# Tuning a nanobody against flagellar FliJ

The surface this nanobody covers is a helical stretch of the flagellar protein FliJ from Sphingomonadales, where small alanines and exposed leucines sit among polar side chains. Every structure and binding effect here is a computational prediction, not a measurement.

Target sequence: MSQIEQRGRIARVRRLQHGLAAATAAKASAHVQMLEGNDSRLGEMRRGMQANQGVTSGASLAGRGELAMRLEAARHSLTLTIQSARAASTLRERARLSARRDQESAEKLERSAARAARHQAETRRTARLRPRLRKSDGDAE

Starting nanobody: QVQLVETGGGLVQPGGSLRLSCTASGFSVDSYDWTWYRQAPGKQRELVAVILGGSSYTNYTDSVRGRFTISRDNTKNMVYLQMNSLKPEDTAVYYCNVQFQPSWGQGTQVTVSS

Predicted structure:
Amino acid sequence: MSQIEQRGRIARVRRLQHGLAAATAAKASAHVQMLEGNDSRLGEMRRGMQANQGVTSGASLAGRGELAMRLEAARHSLTLTIQSARAASTLRERARLSARRDQESAEKLERSAARAARHQAETRRTARLRPRLRKSDGDAE
Amino acid sequence: QVQLVETGGGLVQPGGSLRLSCTASGFSVDSYDWTWYRQAPGKQRELVAVILGGSSYTNYTDSVRGRFTISRDNTKNMVYLQMNSLKPEDTAVYYCNVQFQPSWGQGTQVTVSS
Repeated sequence: MSQIEQRGRIARVRRLQHGLAAATAAKASAHVQMLEGNDSRLGEMRRGMQANQGVTSGASLAGRGELAMRLEAARHSLTLTIQSARAASTLRERARLSARRDQESAEKLERSAARAARHQAETRRTARLRPRLRKSDGDAE
Repeated sequence: QVQLVETGGGLVQPGGSLRLSCTASGFSVDSYDWTWYRQAPGKQRELVAVILGGSSYTNYTDSVRGRFTISRDNTKNMVYLQMNSLKPEDTAVYYCNVQFQPSWGQGTQVTVSS
């Protein structure tokens, strides 16, 4: 396998690896955003309950207290899930950046091999022209 | 229903070591993100460590970085938390979780006492 073929194969693999890492990172980020949106909606429900704190009966106040406790429990559980999802998203982004650097390195080596092959071909063509011109053009008597 | 089982806790002196273990029925340790949390007396549960599925990438809360190591064994389908240089402030019930599952196991108690 030529150096150009080998470098091209490696570059294609790294490009695929980066694409997969990018898709995975995007999915992890979208999941964090979805969870954060759920938390914001629970926060709005809590603030709406607080804004309606007029004078009420004892039974009505006790019912609002129970709902408020359930809402806070749901937000606490969601907070743990968000922490875990954020941690995973951060690691997925690191993996994406690492895969991008690997792709860039492989593509640089591929370009280097291609330039070297063109230079070698140009040198060979020039060498063939020079010996032929000297031999054939008029020194023969 | 996910069933999470944590084991390996105990009583150790400061500076000691423990290895916690975690399994979850129906979940491959290589395919999912796994986390360890802990809950100290009178405190809320907090994140300790995470390991990504499909890779060896890990991260830790600052207070345990360099002392704790999360890992997995695909052959035994186990996730581990190796805890070294234990301090009294590490005393807590430790829980594992597979990401996005609402279920918790019973946890395993770690007590670091001089």

Numbering runs sequentially along each chain, not by an antibody scheme. At the start, the binder's framework residues Y37, Q44 and R45 lie against target H76 and L80. Its CDR2 loop covers target A87 through A95, D33 in CDR1 forms a salt bridge with target R92, and F100 in CDR3 rests on target H31 and A85. Each mutant is built on the best design so far, called the template.

1. Predicted affinity after S55G and P102N stands above that of the starting template. Binder position 55 in CDR2 stays out of steady contact, while N102 in CDR3 now grazes target S77. Binder T35 gains a hydrogen bond to target S84, and binder G53 loses its backbone bond to R92. Both mutations allow more backbone freedom, which may let the loops settle, and both carry forward.

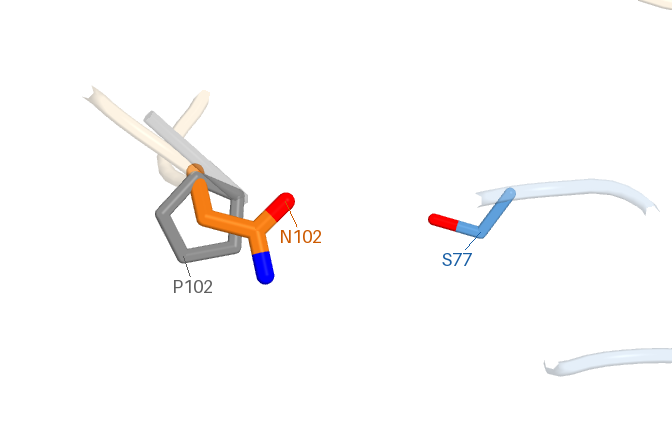
P102N near target S77, with the old side chain gray, the new one orange and target residues blue. Each close-up shows one of several predicted models, with close polar atoms joined by dashes; the text follows the consensus of the predictions, so the two can differ.

2. Grafting F100N onto the template leaves its predicted grip about unchanged. The CDR3 ring that lay against target H31 becomes an amide that hydrogen-bonds to it, while binder T35 loses its bond to S84. An aromatic residue seems optional here, though the template keeps F100.

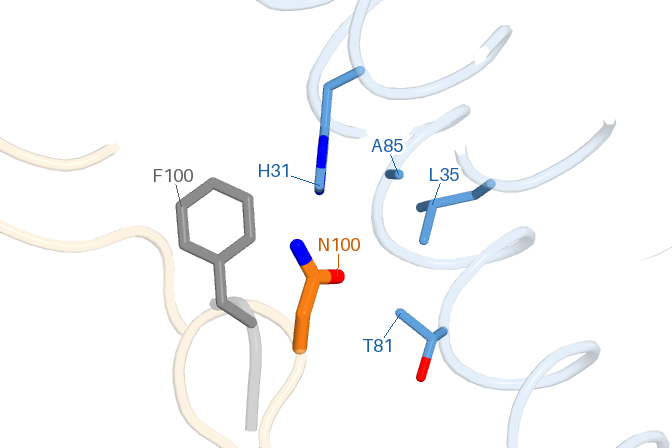
F100N near target H31 and A85, with the old binder overlaid on the new pose.

3. What is modeled here is D33Q with V50Y, and the pair appears to impair binding severely. No reliable pose emerges. Glutamine lacks the charge that paired with target R92, and tyrosine adds bulk where valine fitted against target A87 and L91. Either could be responsible.

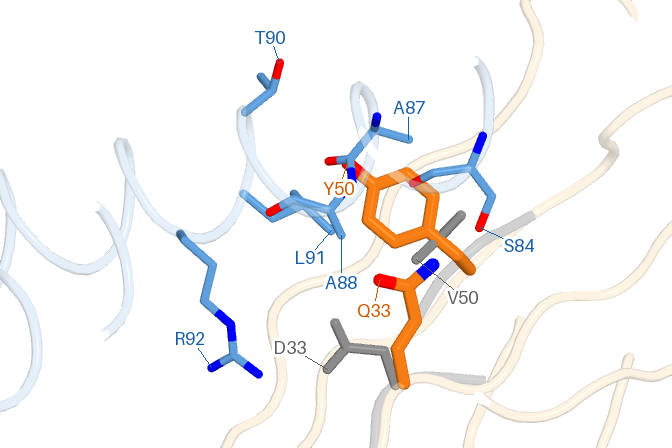
D33Q and V50Y on the template's pose, near target A87, L91 and R92.

4. For the binder carrying V50W, predicted association is strongly disfavored relative to the template, and its placement is uncertain. This lone mutation points to a size limit: valine sits against target A87 and L91, probably too close to the helix to leave room for tryptophan.

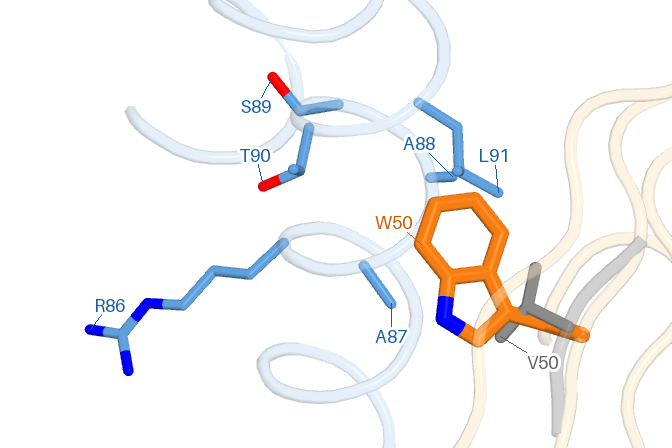
V50W on the template's pose, beside target A87 and L91.

5. Here's what D33N and N102L do to this binder: they sharply lower predicted affinity. Asparagine gives up the charge facing target R92, and leucine puts a greasy group where an amide brushed target S77. Without a dependable structure, the two effects can't be separated.

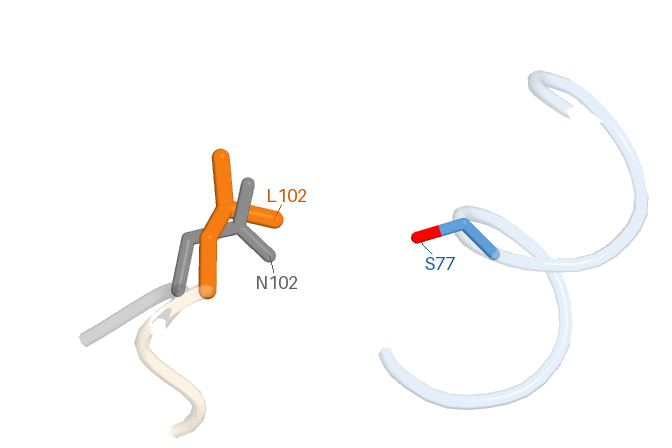
N102L on the template's pose, near target S77.

6. If G53F and N59V were made, binding would be expected to suffer badly. In the template's CDR2, G53 just reaches target R92 and N59 leans on target L91. A large ring and a branched side chain could each disturb that fit, but the mutant's pose is too uncertain to tell.

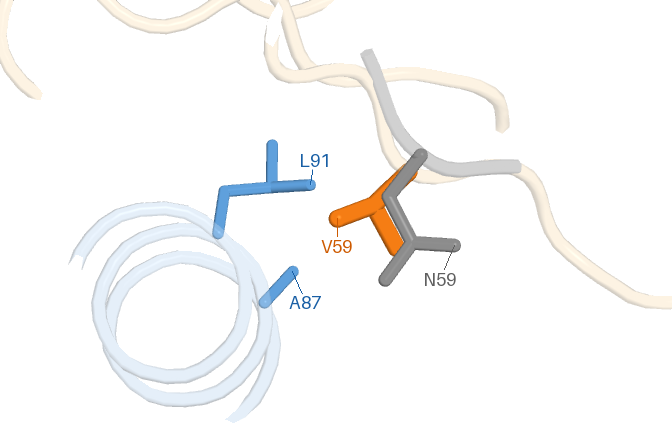
N59V on the template's pose, near target A87 and L91.

7. Predicted affinity after L52K and F100I falls far below the template's, with no convincing pose. Binder L52 nestles among target A88, L91 and R92, so lysine would bring positive charge to a largely nonpolar spot beside an arginine. That is a plausible cause, although the ring against target H31 is also gone.

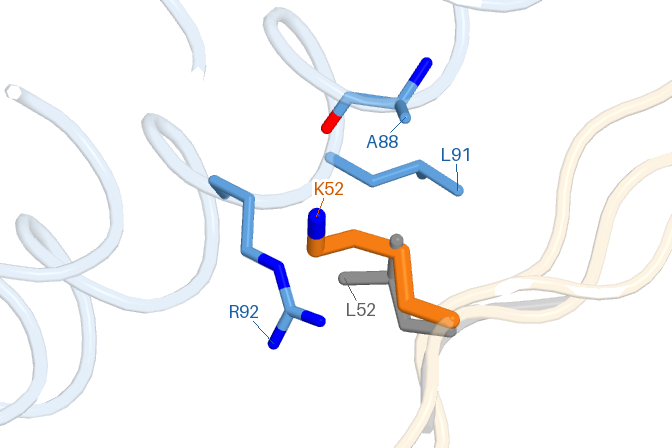
L52K on the template's pose, among target A88, L91 and R92.

8. Grafting D33A and G53F onto the template greatly loosens its predicted grip and leaves the complex unresolved. Both mutations act near target R92: alanine removes its salt-bridge partner, and phenylalanine may crowd space that glycine left open.

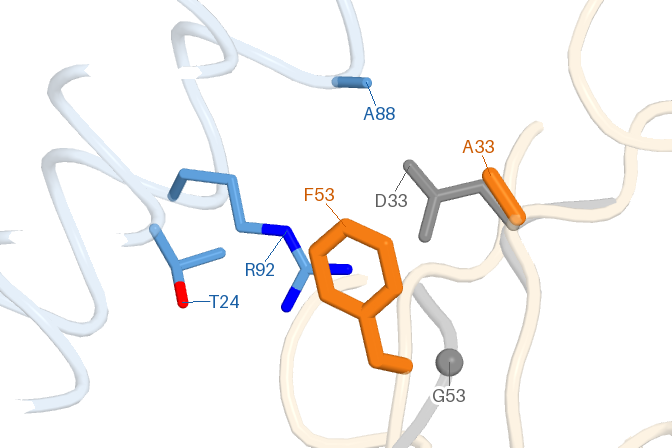
D33A and G53F on the template's pose, near target A88 and R92.

9. Modeled together, G53Y and N59D appear to impair binding, though less drastically. Again a ring replaces the glycine near target R92, and this time a negative charge faces the nonpolar target L91. Both seem awkward matches, but there is no trustworthy pose to check.

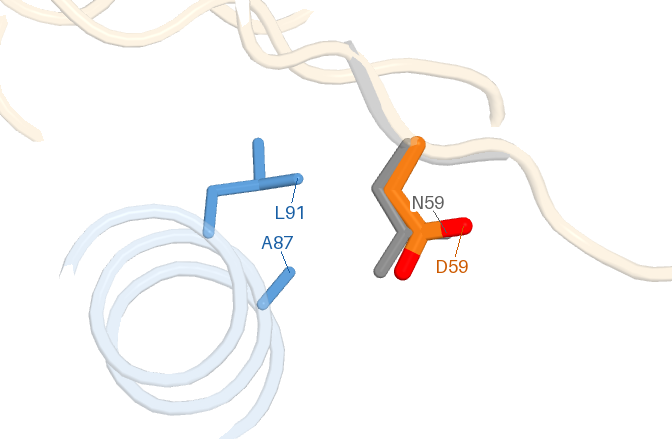
N59D on the template's pose, near target A87 and L91.

10. For the binder carrying L52Y and N59V, computed association is much less favorable than for the template. Both original residues touch target L91, and a rigid tyrosine may not fit the space leucine fills between it, A88 and R92. The new contacts can't be read reliably.

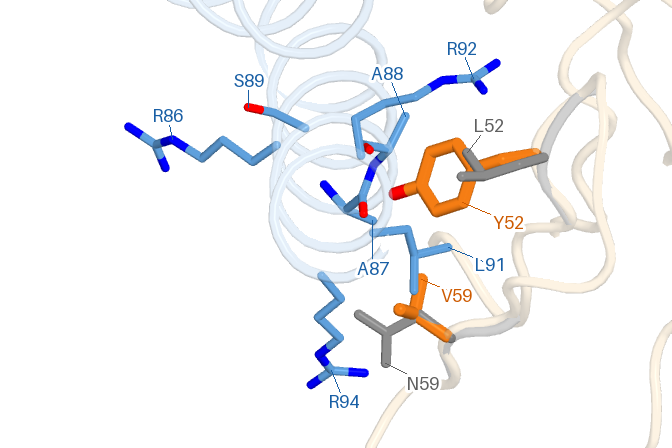
L52Y and N59V on the template's pose, around target A88, L91 and R92.

11. Here's what G53P does: it raises predicted affinity by a wide margin. Like glycine, proline only skims target R92, so the new contacts lie elsewhere. Binder Y37 hydrogen-bonds to target S84 as T35 lets go, and binder L47 gains a backbone-mediated hydrogen bond with target Q83. Proline may stiffen CDR2 in a shape that seats the framework better. This mutant becomes the template.

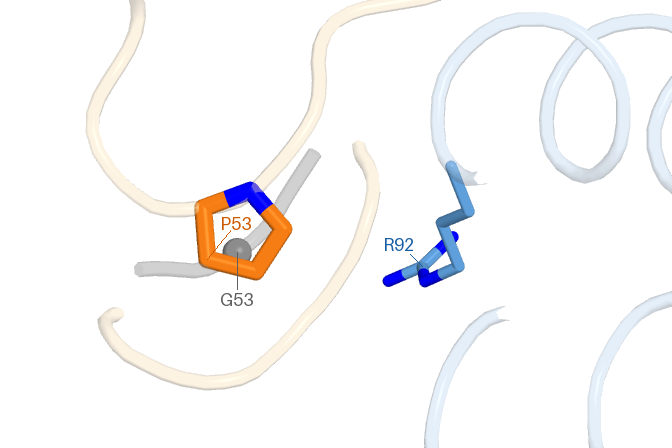
G53P beside target R92.

12. If P53R and F100L were made, binding would be predicted to drop steeply, with no clear pose. Arginine removes the proline's constraint and puts a like charge near target R92. Binder F100 was only brushing target H31, which makes position 53 the likelier cause.

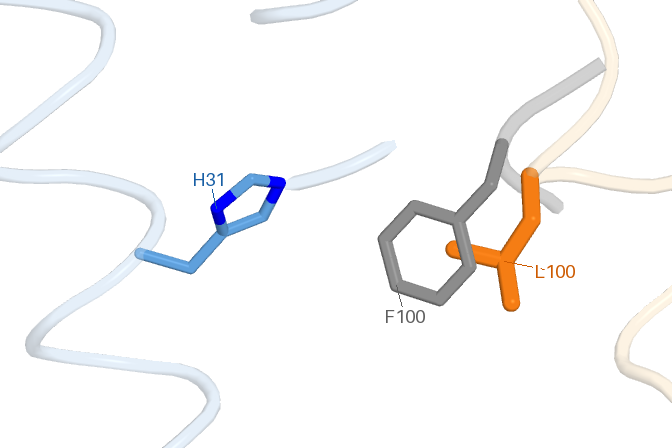
F100L near target H31.

13. Predicted affinity after D33N and F100E stands roughly level with the template's. N33 loses the salt bridge and only grazes target A88 and R92, while E100 hydrogen-bonds to target H31 and presses against it and T81. The new contacts may offset the loss, or the bridge may matter less with P53 present. Neither mutation is kept.

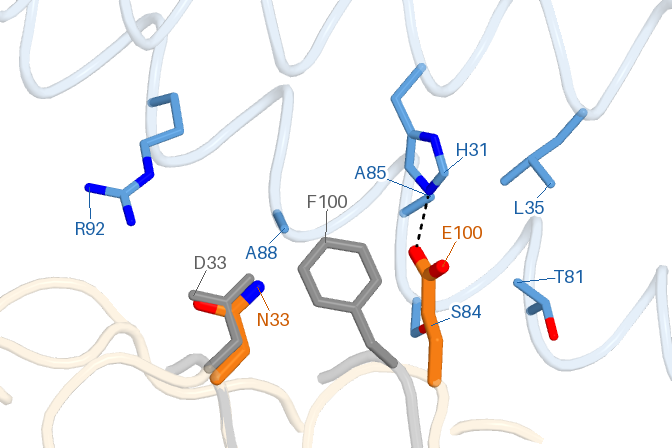
D33N and F100E with target H31, T81, A88 and R92.

14. Grafting Q101T onto the template leaves its modeled grip essentially the same. Neither side chain at this CDR3 position makes lasting contact with the target, which fits the neutral result. Q101 stays.

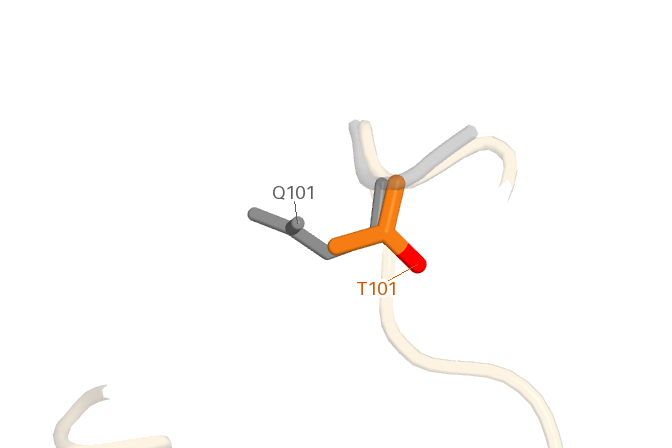
Q101T, with no target residue close enough to draw.

15. What is modeled next is W34L with N59S, and the pair appears to enhance binding. Binder position 34 in CDR1 has no steady target contact before or after, and the smaller S59 rests on target L91 as asparagine did. The contacts don't explain the gain. Both mutations join the template.

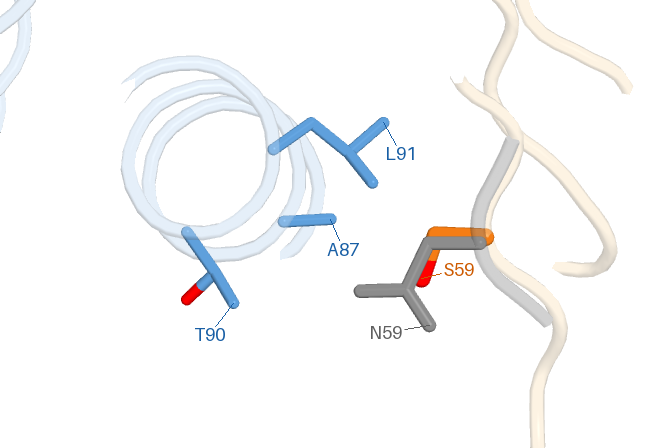
N59S near target A87, T90 and L91.

16. For the binder carrying L52Y and P53V, predicted association is heavily disfavored, and no credible pose is found. Tyrosine again replaces the leucine against target A88, L91 and R92, while valine gives up the neighboring proline's rigidity. Either could unseat CDR2.

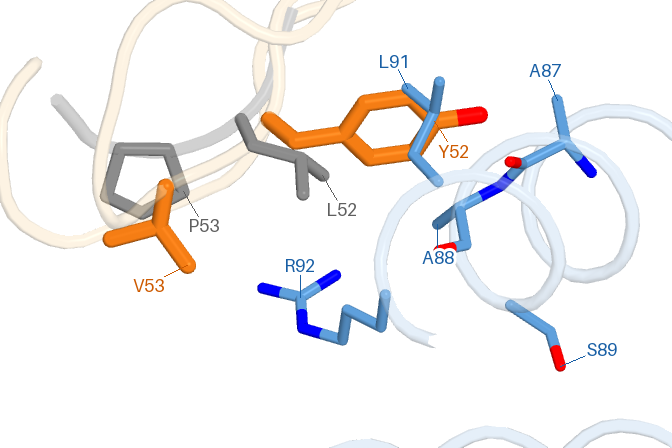
L52Y and P53V on the template's pose, near target A88, L91 and R92.

17. Here's what Y32K and S59N do: they keep predicted affinity about where it is. Binder position 32 stays off the interface, and the restored N59 still contacts target L91. This hints that W34L mattered in mutant 15, though no mutant tests it alone. The template is unchanged.

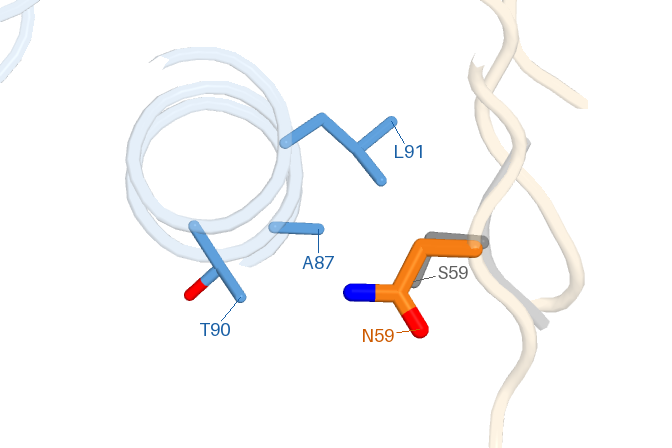
S59N near target A87, T90 and L91.

18. If V50E and Y57L were made, modeled binding would be seriously compromised. Glutamate would probably bury a charge against target A87, and leucine replaces a broad ring spanning target L91, R94 and A95. With the pose uncertain, neither can be singled out.

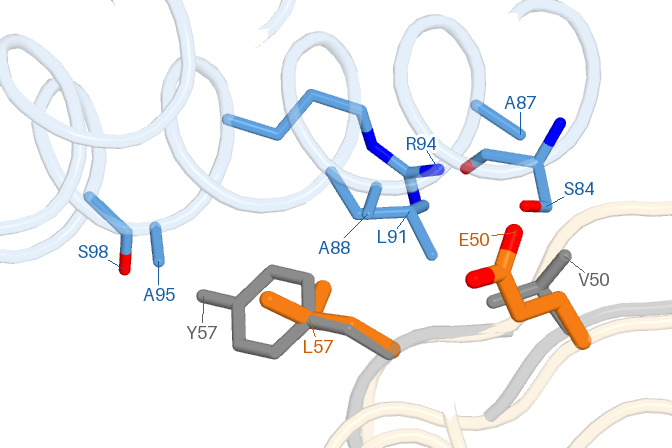
V50E and Y57L on the template's pose, near target A87, L91, R94 and A95.

The best design overall is mutant 15, which carries W34L, G53P, S55G, N59S and P102N. It has a confidently modeled interface and is predicted to bind far better than the starting nanobody.

Final sequence: QVQLVETGGGLVQPGGSLRLSCTASGFSVDSYDLTWYRQAPGKQRELVAVILPGGSYTSYTDSVRGRFTISRDNTKNMVYLQMNSLKPEDTAVYYCNVQFQNSWGQGTQVTVSS

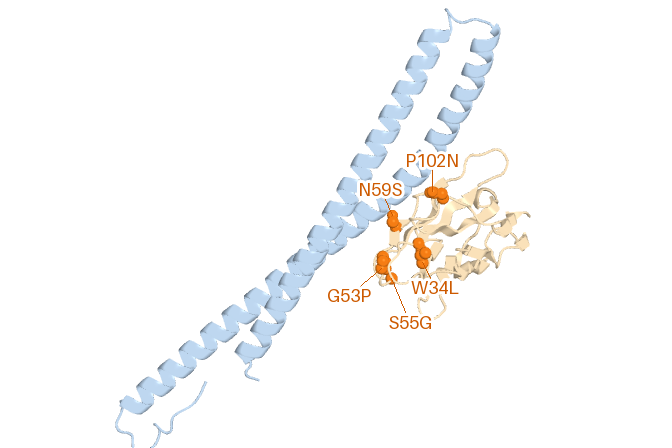
The final complex, with the target pale blue, the binder pale orange and mutated side chains as orange spheres.

## What this target wants

The predictions favor a binder that lies closely along the helix. At one end, binder Y37, R45 and W104 surround target L80, with Y37 hydrogen-bonding to its backbone and to S84. Binder Q44 bonds to target H76, and L47 covers Q83 and S84. These framework residues were never varied.

At the other end, the models favor compact nonpolar side chains at binder V50 and L52, against target A87, A88, L91 and R92, with the Y57 ring over L91, R94 and A95. Proline at binder position 53 gives the clearest single gain, and serine or asparagine suits position 59. An acid at position 33 pairs with target R92, although mutant 13 manages without it. Position 100 accepts a ring or a hydrogen-bonding group facing target H31.

What the predictions disfavor is bulk or charge at binder positions 50, 52 and 53. Only V50W shows this in isolation, so the rest of that warning is inferred from paired mutations.